A phenylalanine on a strand of the target, with a proline beside it and lysines nearby, gave this site its character: a greasy patch with a polar rim. The target was a conserved domain protein from Ruminococcus, and the binder was a nanobody.

The target sequence: MKKRKFTLKTEFGAEKVKFAISEYLESFIPGGGLYLGLMSWDEDLGCWTSYCDVSTNLPETSFLHVPPENAIYIRDDKYWYPALKEILTDEKLAFPTNRKLSSGYCTYDEWILSDKLKEIAEEIE

The starting nanobody: QVQLQESGGGLVQPGGSLRLSCAASGSISSYEILGWYRQPPGKQREWVATIFRTGILSYADSVKGRFAISRDNAKNTVYLQMNDLKPEDTAVYYCNAYNLRDDSWGQGTQVTVSS

Predicted starting complex, target first:
């Protein structure tokens, strides 16, 4: 059985998480057709709930940068990002291209989702 | 499991060029990533360059603008063109092919940049 749950260790504690993915919600929007999120286990509700949206859609940059297939963009100043980056790389769930995009006052790192992540992530509508 | 064999290493003066080759025993077209890594003397192995299945290229900051990764799927070969070589590029260079079922590494080829 493939590993589907991970421990996200941030400065605010450890969370048991799993990935959620949604593909191709809108045509013709770069980065808008691929969503990646994290769910965490909610002890009080006894279920998985949304923890965060990992990816961000960046439609305003489409004429300056055409997103590669399976690309997502992660804002680099999120408190959970260092811990998530470690999981993505250690578990080979995504690969960084070392390209960055700017939108507004934020910087986003480009990642290519792996076949492994697509296999283990929970598909959502 | 694909077998990988690097070649093209050697001794070169600073500012010189070398082209490394990585010959595979079978098809490389289905691998998610093909890459080059290097291990400098007394240091840990470090990432150098990647070519993704889609043709996207990615480079470590230390080699951007000087190195170029490419592949020839018909010859099952990955290349690393290294230009403007510096003493800090001295290392054993390894090629890697990765997909969900296979994480294959070559034996390495020595590159030495010295005057």
């Amino acid at each position: 059985m493939k590993k589907r749950k991970f421990t996200l260790k941030t400065e605010f504690g450890a969370e048991k998480v799993k990935f959620a993915i949604s593909e191709y919600l809108e045509s013709f929007i770069p980065g808008g057709g691929l969503y990646l999120g994290l769910m965490s286990w909610d002890e009080d509700l006894g279920c998985w709930t949304s923890y965060c949206d990992v990816s961000t859609n960046l439609p305003e940059t489409s004429f300056l940068h055409v997103p590669p297939e399976n690309a997502i963009y992660i804002r680099d100043d999120k408190y959970w990002y260092p811990a998530l980056k470690e999981i993505l790389t250690d578990e080979k769930l995504a690969f960084p291209t070392n390209r960055k995009l700017s939108s507004g006052y934020c910087t986003y790192d480009e990642w290519i989702l792996s076949d492994k992540l697509k296999e283990i992530a929970e598909e959502i509508e | 499991q694909v077998q990988l064999q690097e070649s093209g290493g050697g001794l070169v003066q600073p500012g010189g060029s070398l082209r490394l080759s990585c010959a595979a025993s079978g098809s490389i077209s289905s691998y998610e990533i093909l890459g080059w890594y290097r291990q400098p003397p007394g240091k840990q192995r470090e990432w150098v360059a990647t070519i993704f299945r889609t043709g996207i290229l990615s480079y470590a900051d230390s080699v951007k603008g000087r190195f170029a990764i490419s592949r020839d799927n018909a010859k099952n070969t990955v290349y690393l063109q290294m230009n403007d070589l510096k003493p800090e590029d001295t290392a054993v260079y390894y090629c890697n092919a990765y997909n969900l079922r296979d994480d294959s590494w070559g034996q390495g080829t020595q590159v030495t940049v010295s005057s």

Residues are numbered sequentially along each chain, not by an antibody scheme. Every structure and every effect here came from a model's prediction of the interface, not from measurement.

At the start, the binder's Ile33 in CDR1, Phe52 in CDR2 and Tyr98 in CDR3 gathered around that phenylalanine, the target's Phe95. The binder's Arg53 formed a salt bridge with the target's Asp115. A script chose the mutations, making each mutant from the running best, initially this starting design.

## Ser58→Thr

Set against the running best, the Ser58→Thr mutant came out behind in predicted affinity. The binder's Ser58, in CDR2, had rested against the target's Thr97 and hydrogen-bonded to its backbone. The mutant could not be placed with confidence. Threonine keeps the hydroxyl, so its extra methyl may have crowded a close approach to the target's main chain.

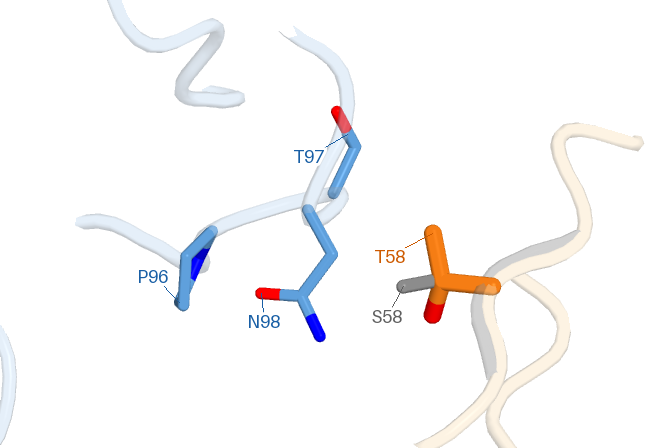
Ser58→Thr laid onto the earlier pose near the target's Pro96, Thr97 and Asn98, with the old side chain gray, the new one orange and target residues blue. Here and below, any dashes link polar atoms that lie close in one sampled model; some don't hold up in repeat predictions, and the text doesn't count them.

## Asp103→Glu

There was reason to expect that Asp103→Glu made binding much weaker. The binder's Asp103, in CDR3, had only grazed the target's Lys92, and the mutant had no reliable pose. Glutamate keeps the charge and adds just one carbon, so that faint contact did not explain so large a loss.

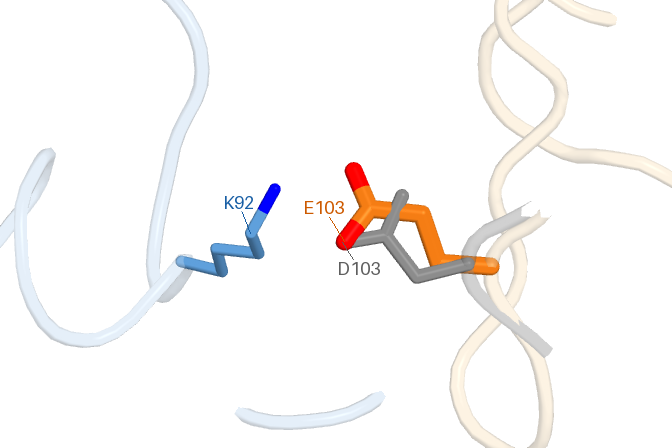
Asp103→Glu laid onto the earlier pose, with the target's Lys92.

## Ile33→Arg

All told, the Ile33→Arg mutant was predicted to bind far more weakly. Isoleucine had offered a hydrocarbon surface to the target's Phe95, and with arginine the model found no convincing arrangement. Burying a charge against this patch, not far from the target's Lys92, was probably costly.

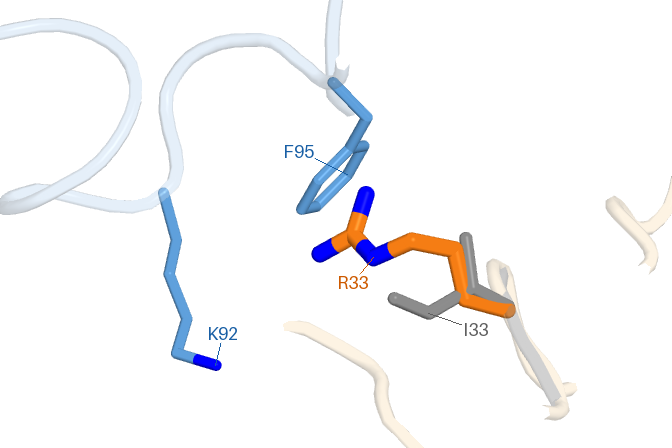
Ile33→Arg laid onto the earlier pose, with the target's Lys92 and Phe95.

## Ile56→Tyr

The computed affinity of the Ile56→Tyr mutant fell behind the running best. The binder's Ile56, in CDR2, had leaned on Pro68 in a target loop, while the mutant's position was uncertain. Aromatic rings often pair well with proline, but this spot may have suited a more compact nonpolar group.

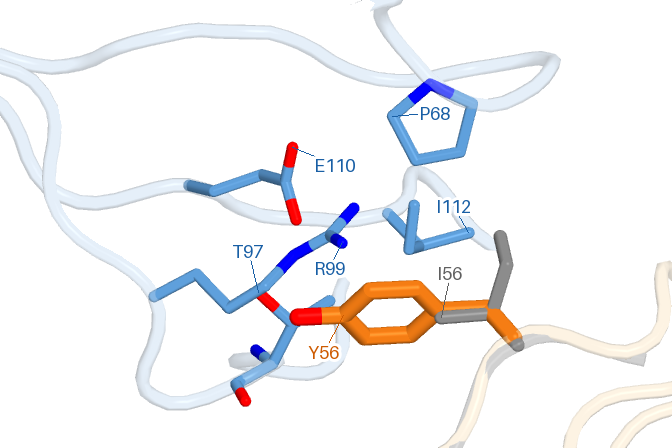
Ile56→Tyr laid onto the earlier pose, near the target's Pro68, Thr97 and Ile112.

## Glu32→Lys + Phe52→Ala

We could expect Glu32→Lys + Phe52→Ala to weaken binding greatly. The binder's Glu32 had lain against the target's Ser114 and Asp115, hydrogen-bonding to the latter's backbone despite their like charges. Phe52 had covered the target's Phe95, Thr97 and Ile112. No trustworthy pose emerged. Lysine might have eased the repulsion, but it cannot accept a hydrogen bond, and alanine removed a whole ring. The blame could not be divided between them.

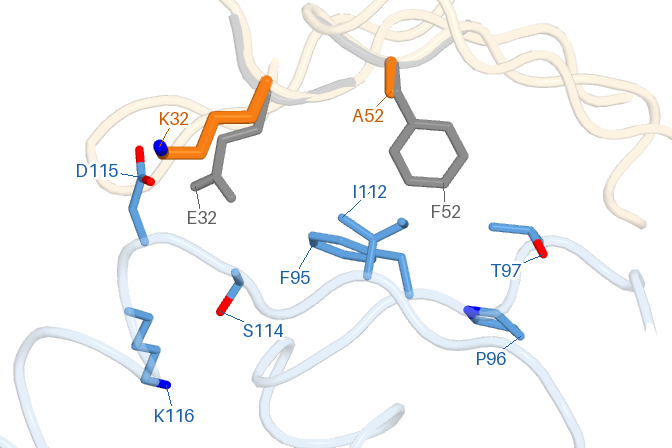
Glu32→Lys + Phe52→Ala laid onto the earlier pose, near the target's Phe95, Ile112, Ser114 and Asp115.

## Ile56→Thr

On balance, the Ile56→Thr mutant bound far more weakly in the model. Isoleucine's contact with the target's Pro68 gave way to no dependable pose. Threonine is branched like isoleucine but shorter and polar. Taken with the tyrosine result, this suggested that both the shape and the greasiness of isoleucine mattered.

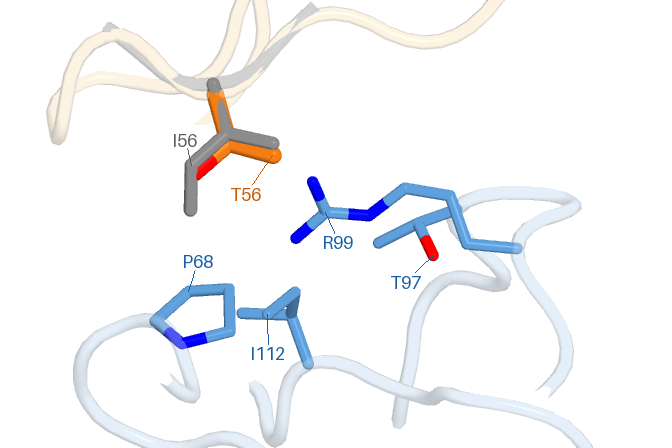
Ile56→Thr laid onto the earlier pose, near the target's Pro68 and Ile112.

## Ser58→Glu

In predicted affinity, the Ser58→Glu mutant trailed the running best by a wide margin. Where serine had bonded to the backbone of the target's Thr97, the mutant found no clear seat. Glutamate is longer and cannot normally donate a hydrogen bond, making it a likely misfit so near the main chain.

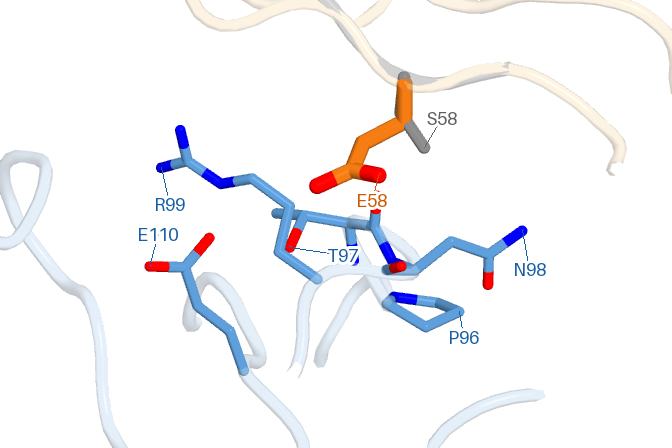
Ser58→Glu laid onto the earlier pose, near the target's Thr97, Arg99 and Glu110.

## Ser58→Asn

The prediction for Ser58→Asn was much weaker binding. Asparagine is neutral and could in principle have replaced serine's bond to the target's Thr97, yet the complex could not be modelled confidently. The common thread at this position seemed to be size: polarity was not enough.

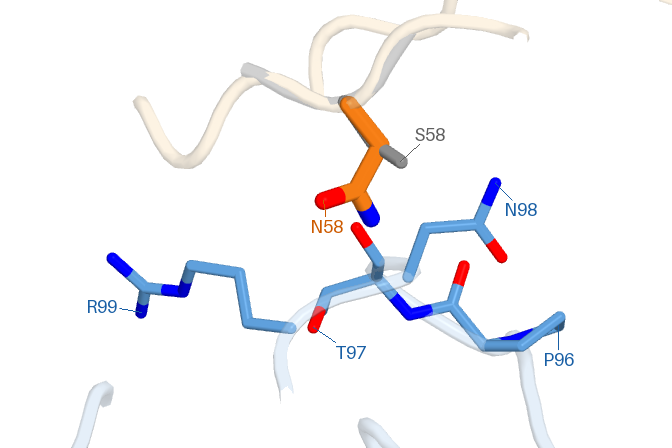
Ser58→Asn laid onto the earlier pose, near the target's Pro96, Thr97 and Asn98.

## Leu100→Gln

Overall, the Leu100→Gln mutant was expected to bind more weakly. The binder's Leu100, in CDR3, had nestled against the target's Lys116, and the mutant's placement was doubtful. Lysine has a long hydrocarbon stem, and a bulky polar amide may have been an awkward neighbor for it.

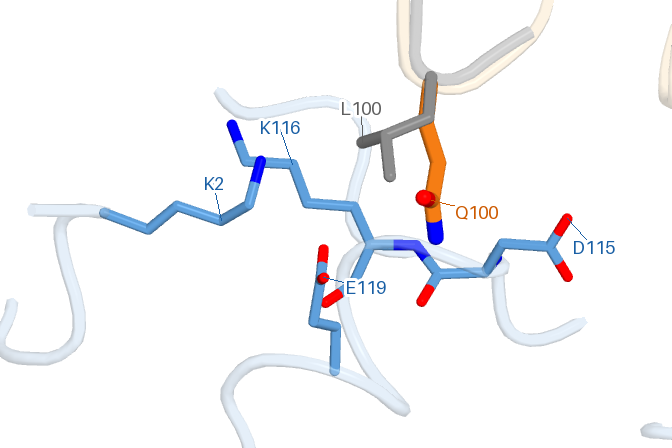
Leu100→Gln laid onto the earlier pose, near the target's Asp115 and Lys116.

## Phe52→Tyr + Ser58→Tyr

The modelled affinity of the Phe52→Tyr + Ser58→Tyr mutant came out far behind. The two binder residues had met the target around Phe95, Thr97 and Ile112, and the mutant gave no credible pose. One mutation brought a hydroxyl to a largely nonpolar contact, and the other put a ring where smaller substitutes had already fared poorly. The second might have sufficed, so this said little about tyrosine at position 52.

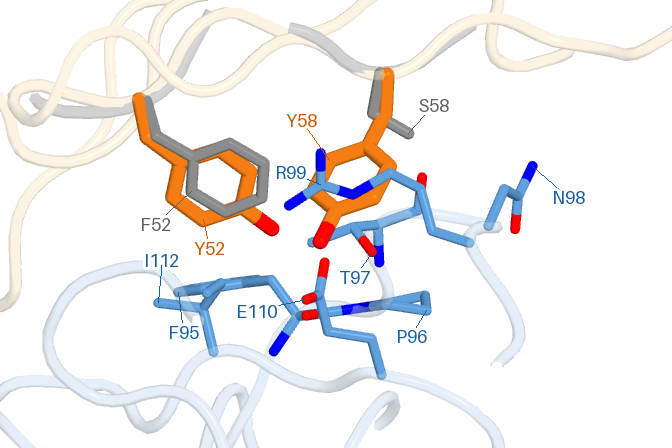
Phe52→Tyr + Ser58→Tyr laid onto the earlier pose, near the target's Phe95, Thr97 and Ile112.

## Tyr98→Asn

There were grounds to expect much weaker binding from Tyr98→Asn. The binder's tyrosine had spanned the target's Lys92 and Phe95, and without it the pose was unresolved. A small amide presumably could not replace the broad face that a ring offers to such neighbors.

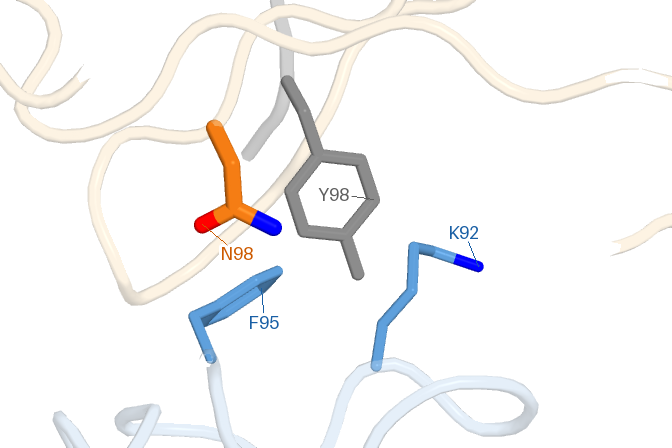
Tyr98→Asn, with the target's Lys92 and Phe95.

## Tyr98→Leu

All told, the Tyr98→Leu mutant was also predicted to bind far more weakly. Leucine kept a nonpolar group at the position that had faced the target's Lys92 and Phe95, but yielded no firm pose. That pointed to the ring's reach or flatness, beyond simple greasiness.

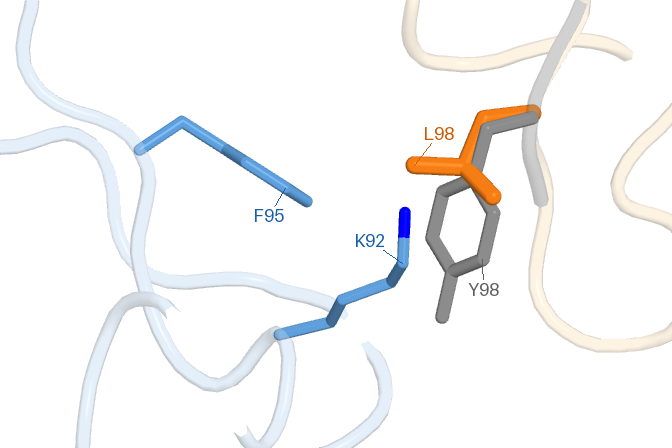
Tyr98→Leu laid onto the earlier pose, with the target's Lys92 and Phe95.

## Thr54→Val + Tyr59→Arg

Against the running best, the Thr54→Val + Tyr59→Arg mutant came out about even in predicted affinity. Both positions lay in CDR2. The binder's Thr54 had brushed the target's Glu69, and valine brushed Pro68, Glu69 and Asn70. Tyr59 had used its backbone to hydrogen-bond to the target's Asn98, which arginine only skimmed. Both side chains seemed peripheral, though opposing effects could have cancelled. The starting design stayed in place.

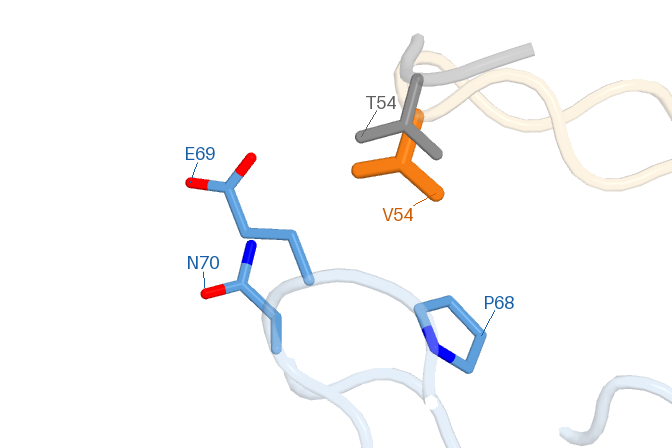
Thr54→Val, with the target's Pro68, Glu69 and Asn70.

## Tyr98→Phe + Leu100→Gly

There was reason to expect that Tyr98→Phe + Leu100→Gly made binding stronger. The binder's new Phe98 kept the contact with the target's Lys92 and traded Phe95 for Lys116, which Leu100 had previously covered. Gly100 made only glancing contact with the target's Asp115.

The effects spread into the binder's framework, where Tyr37 now met the target's Lys92, and Trp47 met Thr89 and Pro96. Meanwhile the binder's Arg53 lost its salt bridge to Asp115, and Ser58 its bond to Thr97. Keeping the ring while shedding bulk nearby, as glutamine at 100 had not done, may have let the nanobody settle differently. Neither mutation could be credited alone, and both were carried forward.

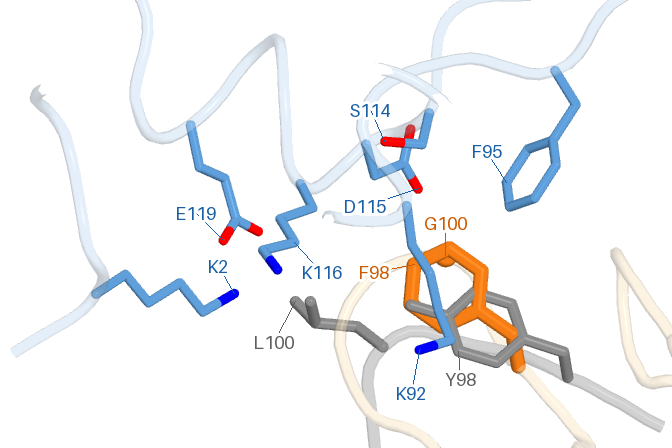
Tyr98→Phe + Leu100→Gly, near the target's Lys92, Phe95, Asp115 and Lys116.

## Asn99→Ser

On balance, the Asn99→Ser mutant bound more strongly in the model. Neither residue at this CDR3 position kept up any contact with the target, so the contacts offered no explanation. An effect on the loop's shape was one possibility. Serine joined the running best.

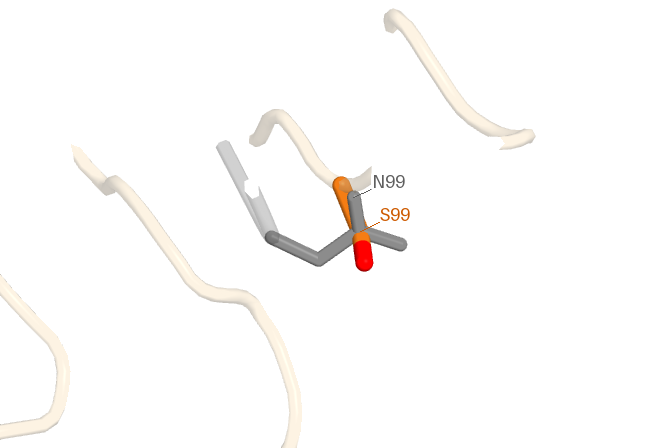
Asn99→Ser, with no target residue close enough to be drawn.

## Ile33→Leu

The predicted affinity of the Ile33→Leu mutant came out ahead of the running best. Both side chains lay against the target's Phe95. Unlike arginine, leucine preserved the hydrocarbon character, and moving the branch one carbon outward may have improved the fit to the ring. This mutation was kept too.

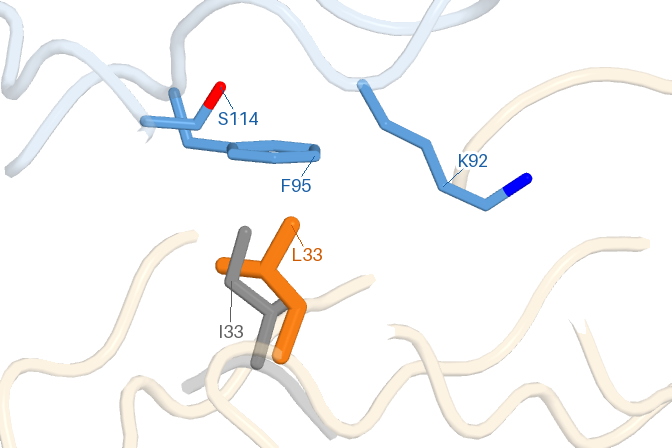
Ile33→Leu, near the target's Lys92, Phe95 and Ser114.

## Ser58→Leu

We could expect Ser58→Leu to make binding much weaker. By now the binder's serine was hydrogen-bonding to the backbone of the target's Pro96. Leucine instead pressed against the target's Phe95, Thr97 and Ile112, and the pose shifted. The binder's Tyr37 lost its contact with Lys92, and its Asp61 lost a salt bridge to the target's Lys85. Extra bulk had apparently bought local packing at the expense of the wider interface.

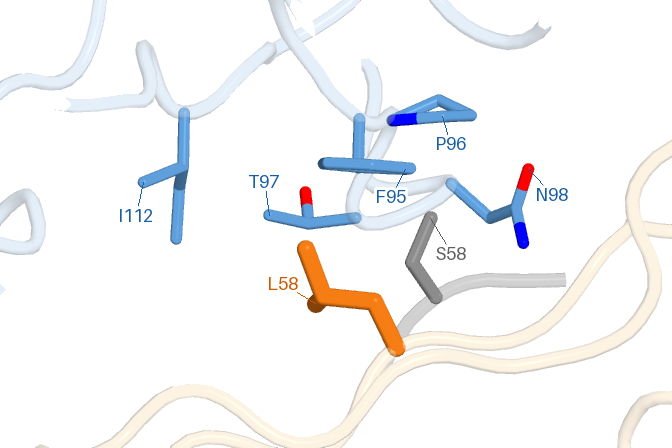
Ser58→Leu, near the target's Phe95, Pro96, Thr97 and Ile112.

## Tyr59→Leu

All told, the Tyr59→Leu mutant was predicted to bind about as well as the running best. The binder's backbone hydrogen bond to the target's Asn98 gave way to light touches on Pro96 and Asn98. As the earlier arginine mutant had hinted, little seemed to depend on this side chain. Tyrosine was retained.

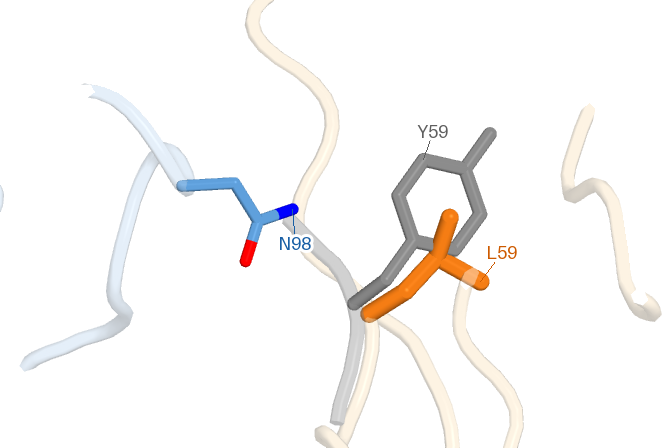
Tyr59→Leu, with the target's Asn98.

## What the predictions favored

The best design overall carried Ile33→Leu + Tyr98→Phe + Asn99→Ser + Leu100→Gly. It had a confidently modelled interface and was predicted to bind far better than the start.

Its sequence: QVQLQESGGGLVQPGGSLRLSCAASGSISSYELLGWYRQPPGKQREWVATIFRTGILSYADSVKGRFAISRDNAKNTVYLQMNDLKPEDTAVYYCNAFSGRDDSWGQGTQVTVSS

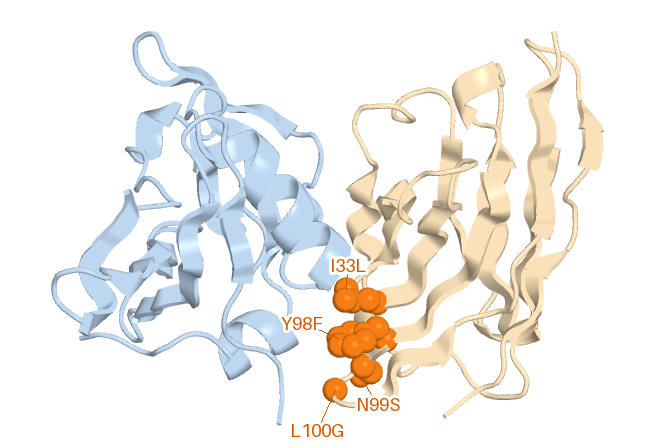
The whole final complex, with the target pale blue, the binder pale orange and the side chains that differ from the start as orange spheres.

The predictions favored a binder that surrounded the target's Phe95 with largely nonpolar side chains, here Leu33, Trp47, Thr50 and Phe52. Leucine beat isoleucine at 33, and isoleucine did best at 56, against the target's Pro68 and Ile112. Position 98 favored an aromatic ring, finally lying against the target's Lys92 and Lys116, with small residues following it at 99 and 100. Position 58 favored serine, small enough to approach the target's backbone and bond to it.

Polar contacts lined the rim. The binder's Asp61 and Asp103 paired with the target's Lys85 and Lys92, while its Glu32, Tyr37 and Lys64 bonded to the backbone at Asp115, Thr89 and Asn98 respectively. Of these, only Asp103 was mutated alone. Position 59, and perhaps 54, appeared tolerant.

The predictions argued against a charge at 33, a polar or aromatic replacement at 56, losing the ring at 98, glutamine at 100, lengthening Asp103 and, most consistently, anything larger than serine at 58.